Researcher: The target is a nuclear transport factor 2 family protein from Myxococcia, or possibly one domain of it, and the design is an 84-residue minibinder.

Target sequence: MSRLAALVASAFALAGCGEKFIPNTDVEDTEDNRKVIEYCEQYRVALEARDVARLLSMTAEDYYEDGGSPSGEDDYDRAGLEERLRSRFQRVEAVRYDIRYRRVVYFPDRVEVYYSYYGRFQVAGQTPGESLWFSQVGDNRLVLARVPDGFKILSGL

Starting binder: SLDVLWTPDAVRQMLRLIRRARVGASAATRPPAEQAALERLLELLEEVERDGGSEETKREILRIQDDYSETEIGELTYQWFFSQ

Predicted starting complex, target first:
């Protein structure tokens, strides 16, 4: 009797564990969410390619980043973003940027994508053939505007 | 090139980051091994500030950075490198 009950519970658990998330994310598998995540993957790939022009083309012209200071002194616009990206990429030889998407939140005027990331940045070492890796782990929010052909990034780069 | 890390301004910047972290809110939750590594970085960077430091001193700083890259120390050394 207990063996049959265990088998039934196991079968029920397997049936109840049907996949309802996009693979390798915590985001529900819906058509709208898939489009958002596919767009974010283009952003992730552009980061790994250190492709400043591609990243900028993915931003809205009114891109604005609140640096977190209440005074606004650490804020920057799209031109400031370009400078930051070029400065960071000029000194690295490779970028690995892994993302775990956590949530997608829809508003009338925007979409917010919350993700955890593990960034690894390769730099040439002091001796020939050696490399060093600098790493950054964190959480981020990417804010997207809807446009006729998809999305543009408003903040979070 | 890593040479940009060893300028007096870059070393002073990293020393400021370490000193702030030592007494900051994160100190209460820092694992003992990470605390020891942070203290060791402080000692080595003070050596570089004082007299330029040996190549072995610089290699040890970079070794600690690499070993602790996925910790709070990694956040500081990332900021250090990419600020230059």
């Amino acid at each position: 009797m207990s063996r049959l009950a265990a088998l039934v519970a196991s079968a029920f658990a397997l049936a109840g564990c049907g996949e309802k998330f996009i693979p390798n994310t915590d985001v529900e598998d819906t058509e709208d969410n898939r489009k958002v995540i596919e767009y974010c993957e283009q952003y992730r790939v552009a980061l790994e390619a250190r492709d400043v022009a591609r990243l900028l083309s993915m931003t809205a012209e009114d891109y604005y980043e609140d640096g977190g200071s209440p005074s606004g002194e650490d804020d920057y616009d799209r031109a400031g973003l370009e400078e930051r990206l070029r400065s960071r990429f000029q000194r690295v030889e490779a970028v690995r940027y892994d993302i775990r998407y956590r949530r997608v939140v829809y508003f009338p005027d925007r979409v917010e994508v919350y993700y955890s990331y593990y960034g690894r940045f390769q730099v040439a070492g002091q001796t020939p053939g050696e490399s060093l890796w600098f790493s950054q782990v964190g959480d981020n929010r990417l804010v997207l505007a809807r446009v006729p052909d998809g999305f543009k990034i408003l903040s979070g780069l | 090139s890593l040479d940009v890390l060893w300028t007096p301004d870059a070393v002073r910047q990293m020393l400021r980051l370490i000193r702030r972290a030592r007494v900051g809110a994160s100190a209460a939750t820092r694992p003992p091994a990470e605390q020891a590594a942070l203290e060791r970085l402080l000692e080595l960077l003070e050596e570089v500030e004082r007299d330029g430091g040996s190549e072995e001193t610089k290699r040890e700083i970079l070794r600690i950075q690499d070993d602790y890259s996925e910790t709070e120390i990694g956040e500081l050394t990332y900021q250090w490198f990419f600020s230059q």

Where does it sit?

Modeller: Mainly on the target's strand residues Y118, F121, V123 and L132 to Q136, flanked by R88, R91, V92 and a loop carrying Q126. The binder faces them chiefly with helices 5 and 6. The structures and binding effects I describe may be plausible, but all are computed, not measured.

Researcher: Each mutation is in the binder, and each candidate is compared with the reference, the best design so far. What does G74T do?

Modeller: It is predicted to be strongly damaging. G74, in helix 6, only grazes the target's S135, and with threonine no reliable pose emerges. There may be no room for a branched side chain so near the strand.

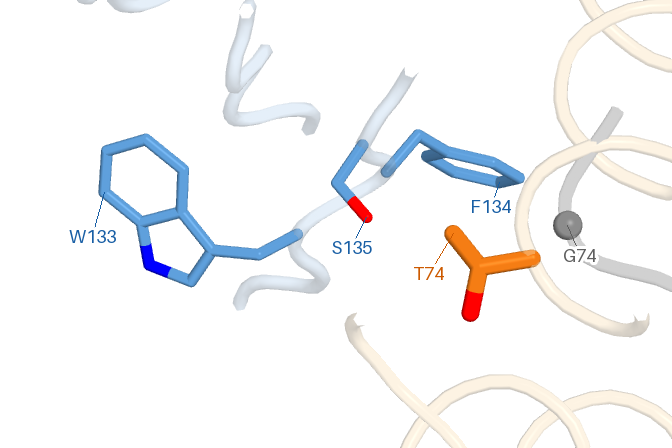
G74T beside target W133, F134 and S135, with the old side chain gray, the new one orange and target residues blue. Dashes in these pictures mark polar contacts in a single prediction; a bond that most other predictions lack is treated as absent in the text.

Researcher: And F82Q, further along that helix?

Modeller: The prediction is again heavily damaging. F82 rests against the target's R88, V92 and F121, while the glutamine candidate has no dependable placement. A polar amide probably cannot replace a ring on that largely nonpolar patch.

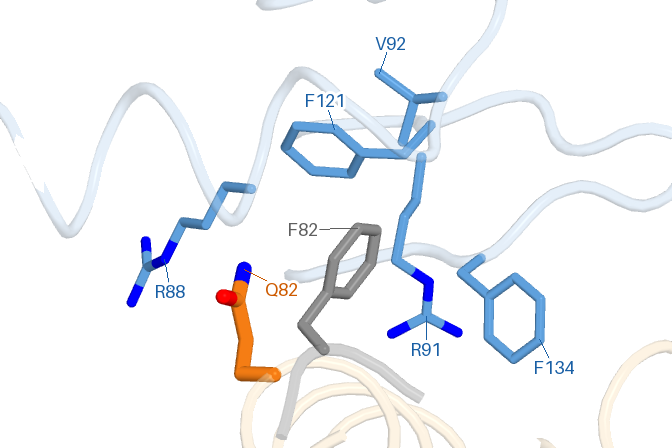
F82Q laid onto the earlier pose, with target R88, R91, V92, F121 and F134.

Researcher: What about Y78H+F81M?

Modeller: Together they are predicted to be very damaging. Y78 covers the target's F121 and F134 to Q136, while F81 lies against R91, V123 and F134. The pose becomes uncertain, perhaps from lost aromatic surface, though neither mutation can be singled out.

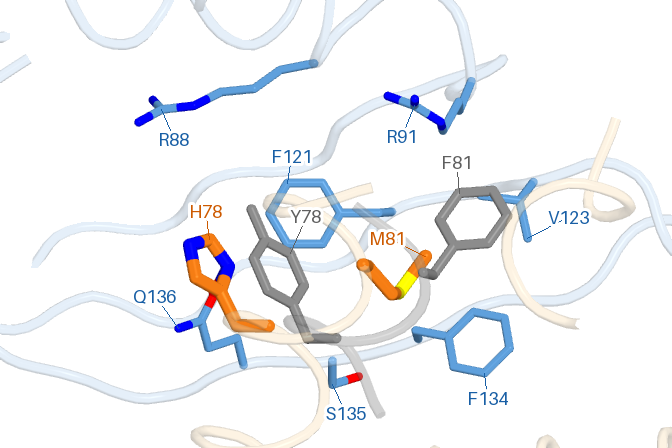
Y78H+F81M among target R88, R91, F121, V123 and F134 to Q136.

Researcher: How does E55L+F82Y fare?

Modeller: It is predicted to be severely damaging, with no trustworthy pose. E55, in helix 5, merely brushes the target's Q126. F82 is more involved, so I suspect its added hydroxyl, but the pairing leaves that open.

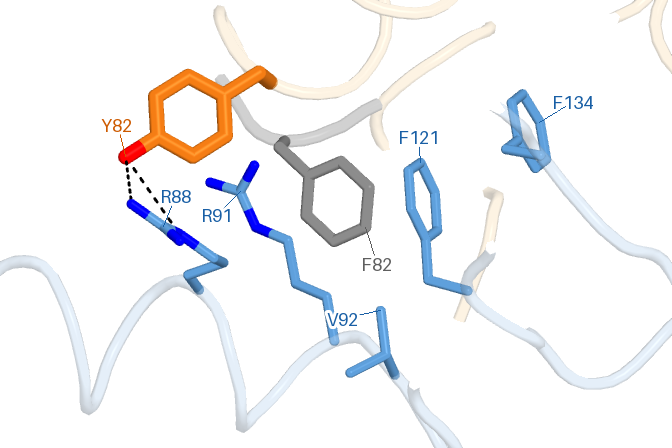
F82Y with target R88, R91, V92, F121 and F134.

Researcher: What happens with R63H+Q65L in helix 5?

Modeller: This pair is predicted to be highly advantageous and becomes the reference. Neither residue at 63 holds a steady contact. Q65 hydrogen-bonds to the target's W133 backbone and touches F134, whereas leucine only skims L132 and W133.

The gains lie elsewhere: binder E70 trades its hydrogen bond with target Y118 for a salt bridge with R120, and G74 forms a backbone-to-backbone hydrogen bond with S135. The binder may settle better along the strand, though local contacts don't say which mutation is responsible.

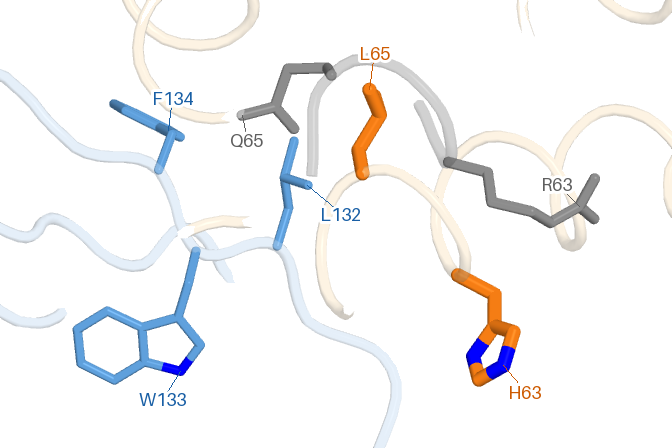
R63H+Q65L with target L132, W133 and F134.

Researcher: With those carried forward, what does Y78E do?

Modeller: A strongly damaging effect is predicted. Here Y78 hydrogen-bonds to the target's Q136 as well as covering F121, F134 and S135. Glutamate leaves the pose unresolved, plausibly because it removes a broad ring and puts a charge beside two phenylalanines.

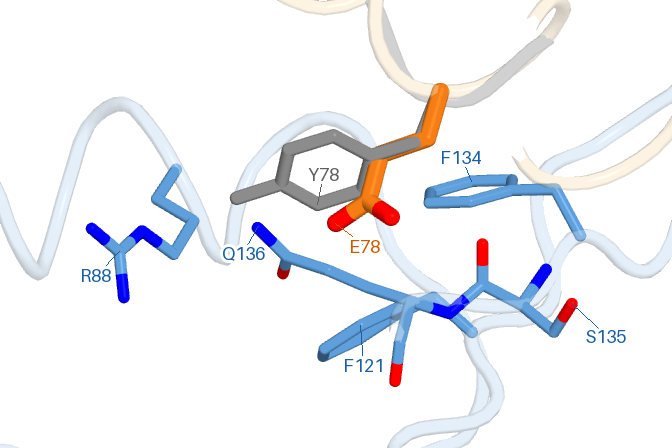
Y78E with target R88, F121 and F134 to Q136.

Researcher: And F81Y?

Modeller: That is predicted to be tolerated, with about the same result, so the reference stays. Tyrosine keeps the contacts with target R91, V123 and F134 and the hydrogen bond from its own backbone to R91. It adds one to R91's backbone, without evident benefit. The shared ring seems to be what matters.

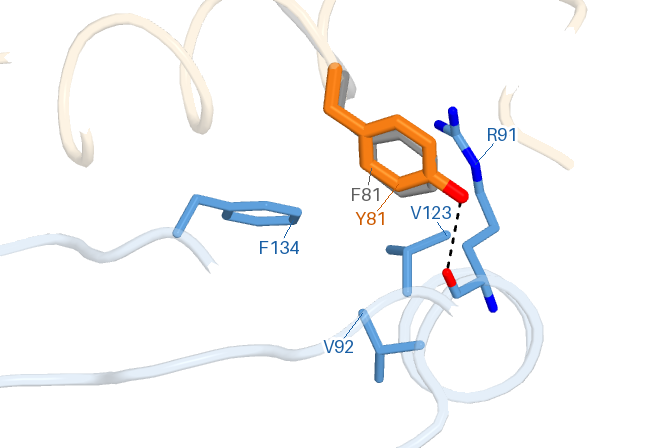
F81Y with target R91, V92, V123 and F134.

Researcher: What of T77F+Y78E?

Modeller: The combination is predicted to be badly damaging. T77 sits against the target's L132 and F134 in the reference, but this candidate has no credible pose. Y78E does the same alone, so we learn little about F77.

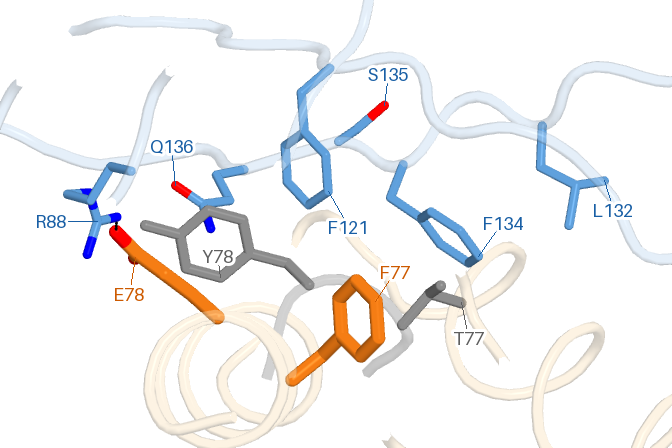
T77F+Y78E with target R88, F121, L132 and F134 to Q136.

Researcher: And D66A+T77F?

Modeller: These are predicted to be advantageous, and both enter the reference. D66 touches the target's L132 and hydrogen-bonds to the W133 backbone; alanine instead meets F134. F77 reaches both F121 and F134. The pose shifts, with binder W6 and E55 hydrogen-bonding to target Q126 and K58 lying against it, while binder S69 loses contacts with W133 and S135. Dropping a charge and adding a ring may both suit this hydrophobic surface, but their shares are unknown.

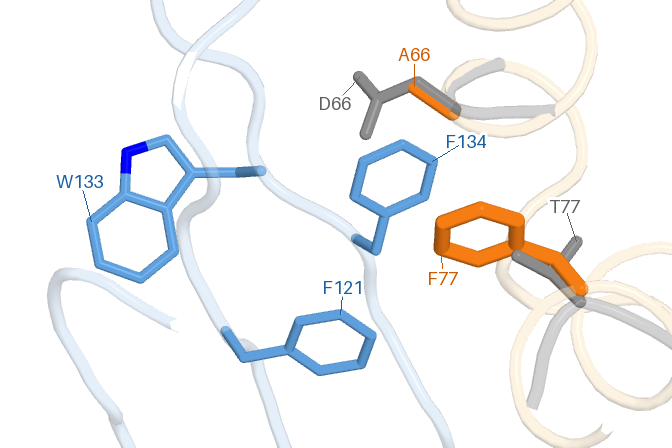
D66A+T77F with target F121, W133 and F134, the old binder laid onto the new pose.

Researcher: From there, how does F77M+F82D do?

Modeller: It is predicted to be markedly damaging. M77 keeps the target's F134 but misses F121. D82 loses V92 and F121 and hardly reaches R88, despite their opposite charges. Uncovering F121 from two sides is a likely cost.

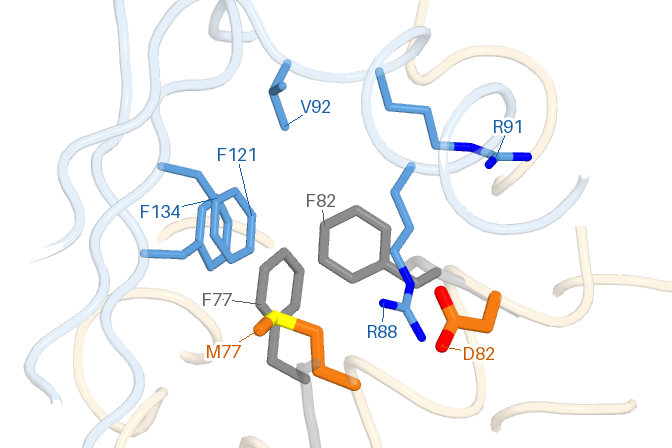
F77M+F82D with target R88, R91, V92, F121 and F134.

Researcher: What does L62M bring?

Modeller: An advantageous change is predicted, and M62 joins the reference. Leucine at this helix 5 position only grazes the target's Q126, L132 and F134, while methionine settles against F134. Binder L2 also gains contact with Q126. The flexible, unbranched chain presumably reaches the ring more easily.

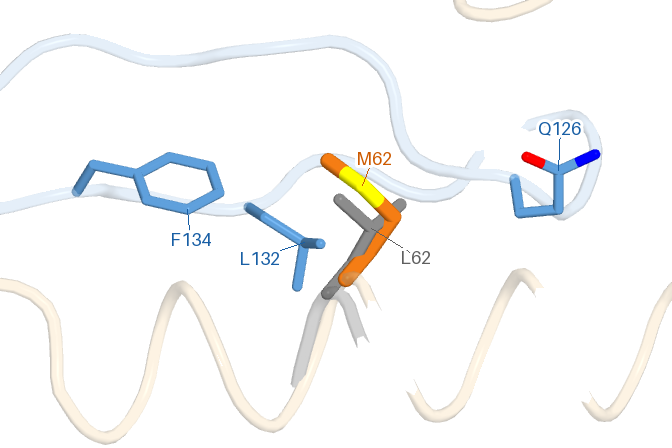
L62M with target Q126, L132 and F134.

Researcher: What about W6M+Q84A, at opposite ends of the binder?

Modeller: They are predicted to be strongly damaging. W6, in helix 1, lies against the target's Q126 and hydrogen-bonds to it; methionine lacks the indole NH and holds no steady contact. Binder L2 and E55 also lose Q126. Alanine removes only a faint touch between the terminal Q84 and target R91, so W6M is the likelier cause, though it isn't isolated.

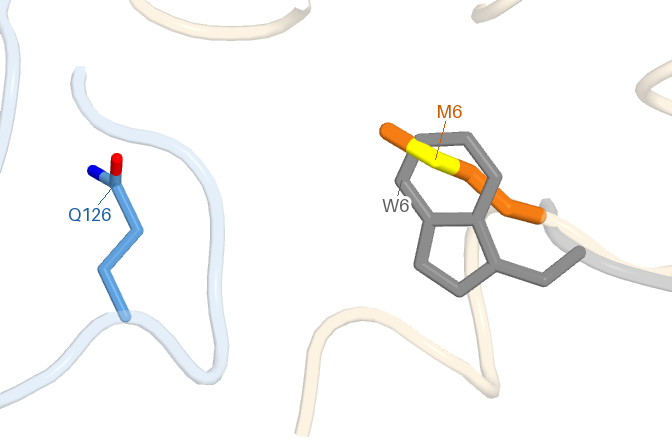
W6M beside target Q126.

Researcher: And E70M+F81Q?

Modeller: For that candidate the prediction is severely damaging, and the pose is uncertain. In the reference, the loop residue E70 touches the target's S135, and F81 lies against R91 and V123. Losing the ring could explain it, but M70 may contribute.

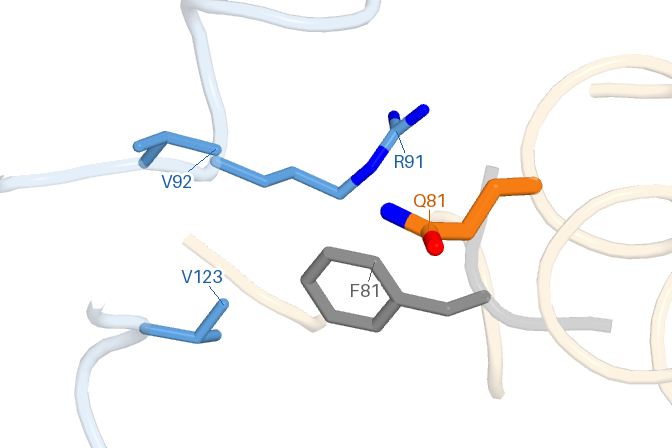
F81Q with target R91, V92 and V123.

Researcher: How does M62I+A66R compare?

Modeller: It is predicted to be damaging. I62 meets the target's Q126 instead of F134. R66 keeps alanine's contacts with L132 and F134 and adds a hydrogen bond to the W133 backbone, yet binder W6, E55 and K58 all lose their interactions with Q126. Branching at 62 or bulk at 66 may displace helix 5.

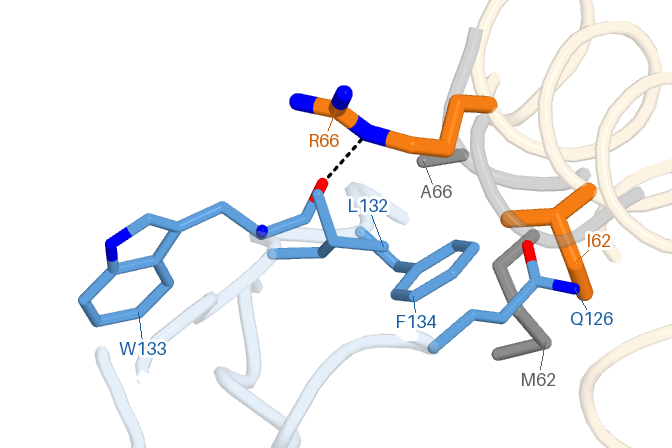
M62I+A66R with target Q126 and L132 to F134.

Researcher: What about S69D+E70T, in the loop between helices 5 and 6?

Modeller: A damaging effect is predicted here too. D69 retains serine's contacts with the target's F134 and S135 and adds a second hydrogen bond to S135. However, the shorter T70 scarcely reaches S135, and binder H63 loses L132. The extra bond apparently doesn't compensate.

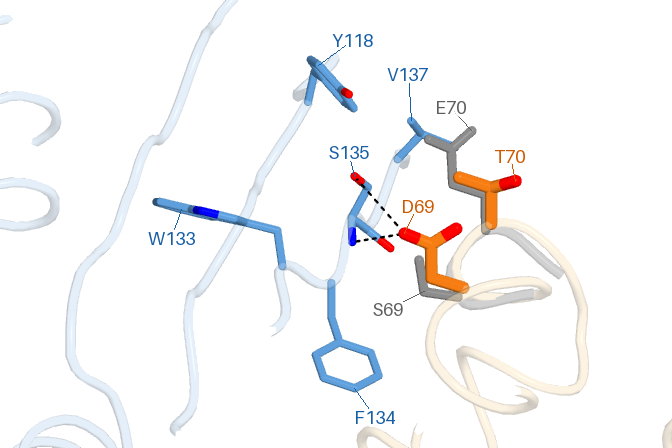
S69D+E70T with target Y118, W133 to S135 and V137.

Researcher: And A66K+F81Y?

Modeller: This pairing is predicted to be heavily damaging. K66 keeps the target's F134 but loses L132, and binder R59 swaps its salt bridge with E130 for a hydrogen bond to T127. Y81 preserves phenylalanine's contacts and is tolerated alone in an earlier reference, so suspicion falls on the long, charged lysine.

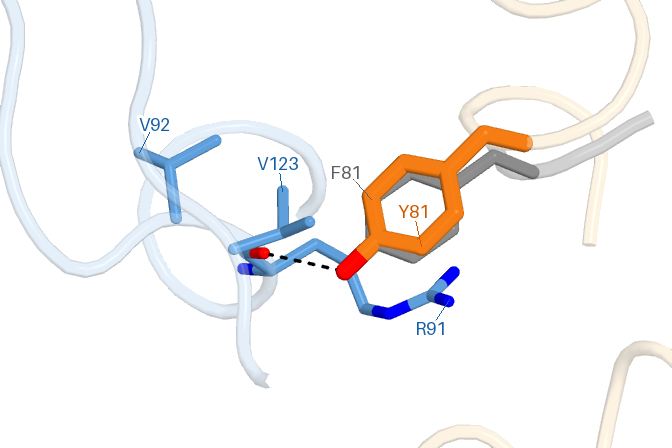
F81Y beside target R91, V92 and V123.

Researcher: What does E70I+F81D do?

Modeller: It is predicted to be very damaging. I70 makes only glancing contact with the target's S135. D81 forms a salt bridge with R91 but gives up the ring's packing against R91 and V123. The pose shifts, separating binder F77 from F121 and F82 from V92. The charge pair seems a poor substitute for hydrophobic contact, although I70 may share the blame.

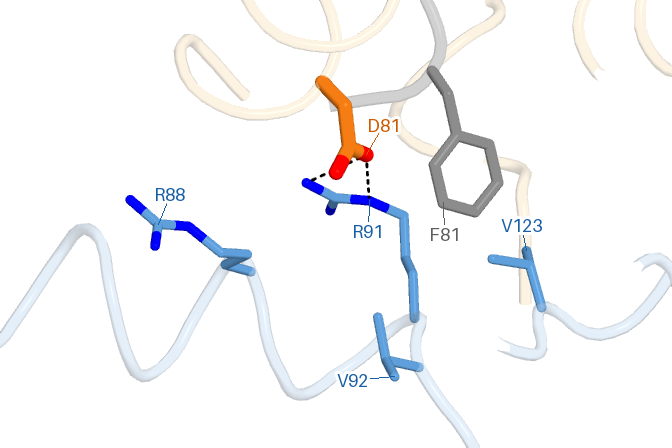
F81D with target R88, R91, V92 and V123.

Researcher: And F82Y by itself?

Modeller: Alone it is predicted to be damaging. F82 nestles among the target's R88, R91, V92 and F121, whereas tyrosine keeps only R88. The hydroxyl probably fits this patch poorly and turns the ring away.

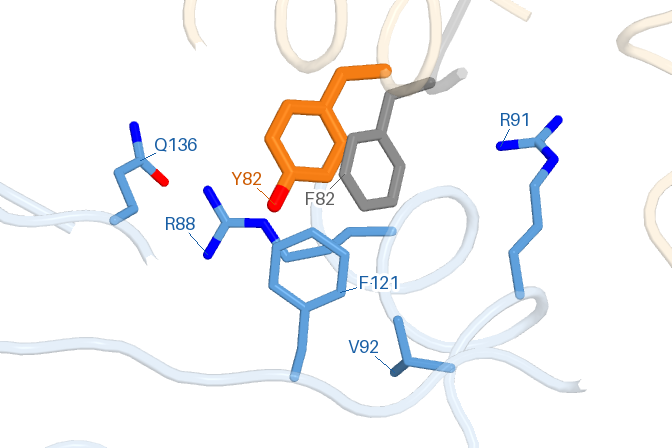
F82Y with target R88, R91, V92, F121 and Q136.

Researcher: Which design comes out best overall?

Modeller: The one carrying L62M+R63H+Q65L+D66A+T77F. Its interface is modelled with confidence, and its predicted binding is far better than the starting design's.

Final binder: SLDVLWTPDAVRQMLRLIRRARVGASAATRPPAEQAALERLLELLEEVERDGGSEETKREIMHILADYSETEIGELFYQWFFSQ

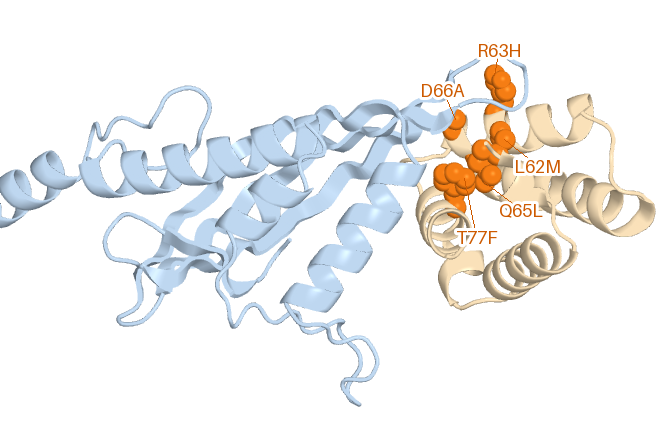
The whole final complex, with the target pale blue, the binder pale orange and side chains that differ from the start as orange spheres.

Researcher: So what does this target want from a binder?

Modeller: The predictions favor an aromatic face on helix 6: binder F77 on the target's F121 and F134, Y78 on F121 and Q136, F81 on R91 and V123, and F82 among R88, R91, V92 and F121. Tyrosine can be accommodated at 81, but 82 prefers phenylalanine.

On helix 5, they favor flexible methionine at 62 and small alanine at 66 against target F134, along with the H63 and L65 pair. In the final model, binder W6, E55 and K58 hold target Q126, R59 and H63 engage E130, and S69 and E70 rest on S135.

They argue against replacing the rings with polar or acidic side chains, even near the target's arginines, and against threonine at 74 and probably long basic residues at 66. An extra hydrogen bond or salt bridge is not expected to help when it costs the surrounding packing.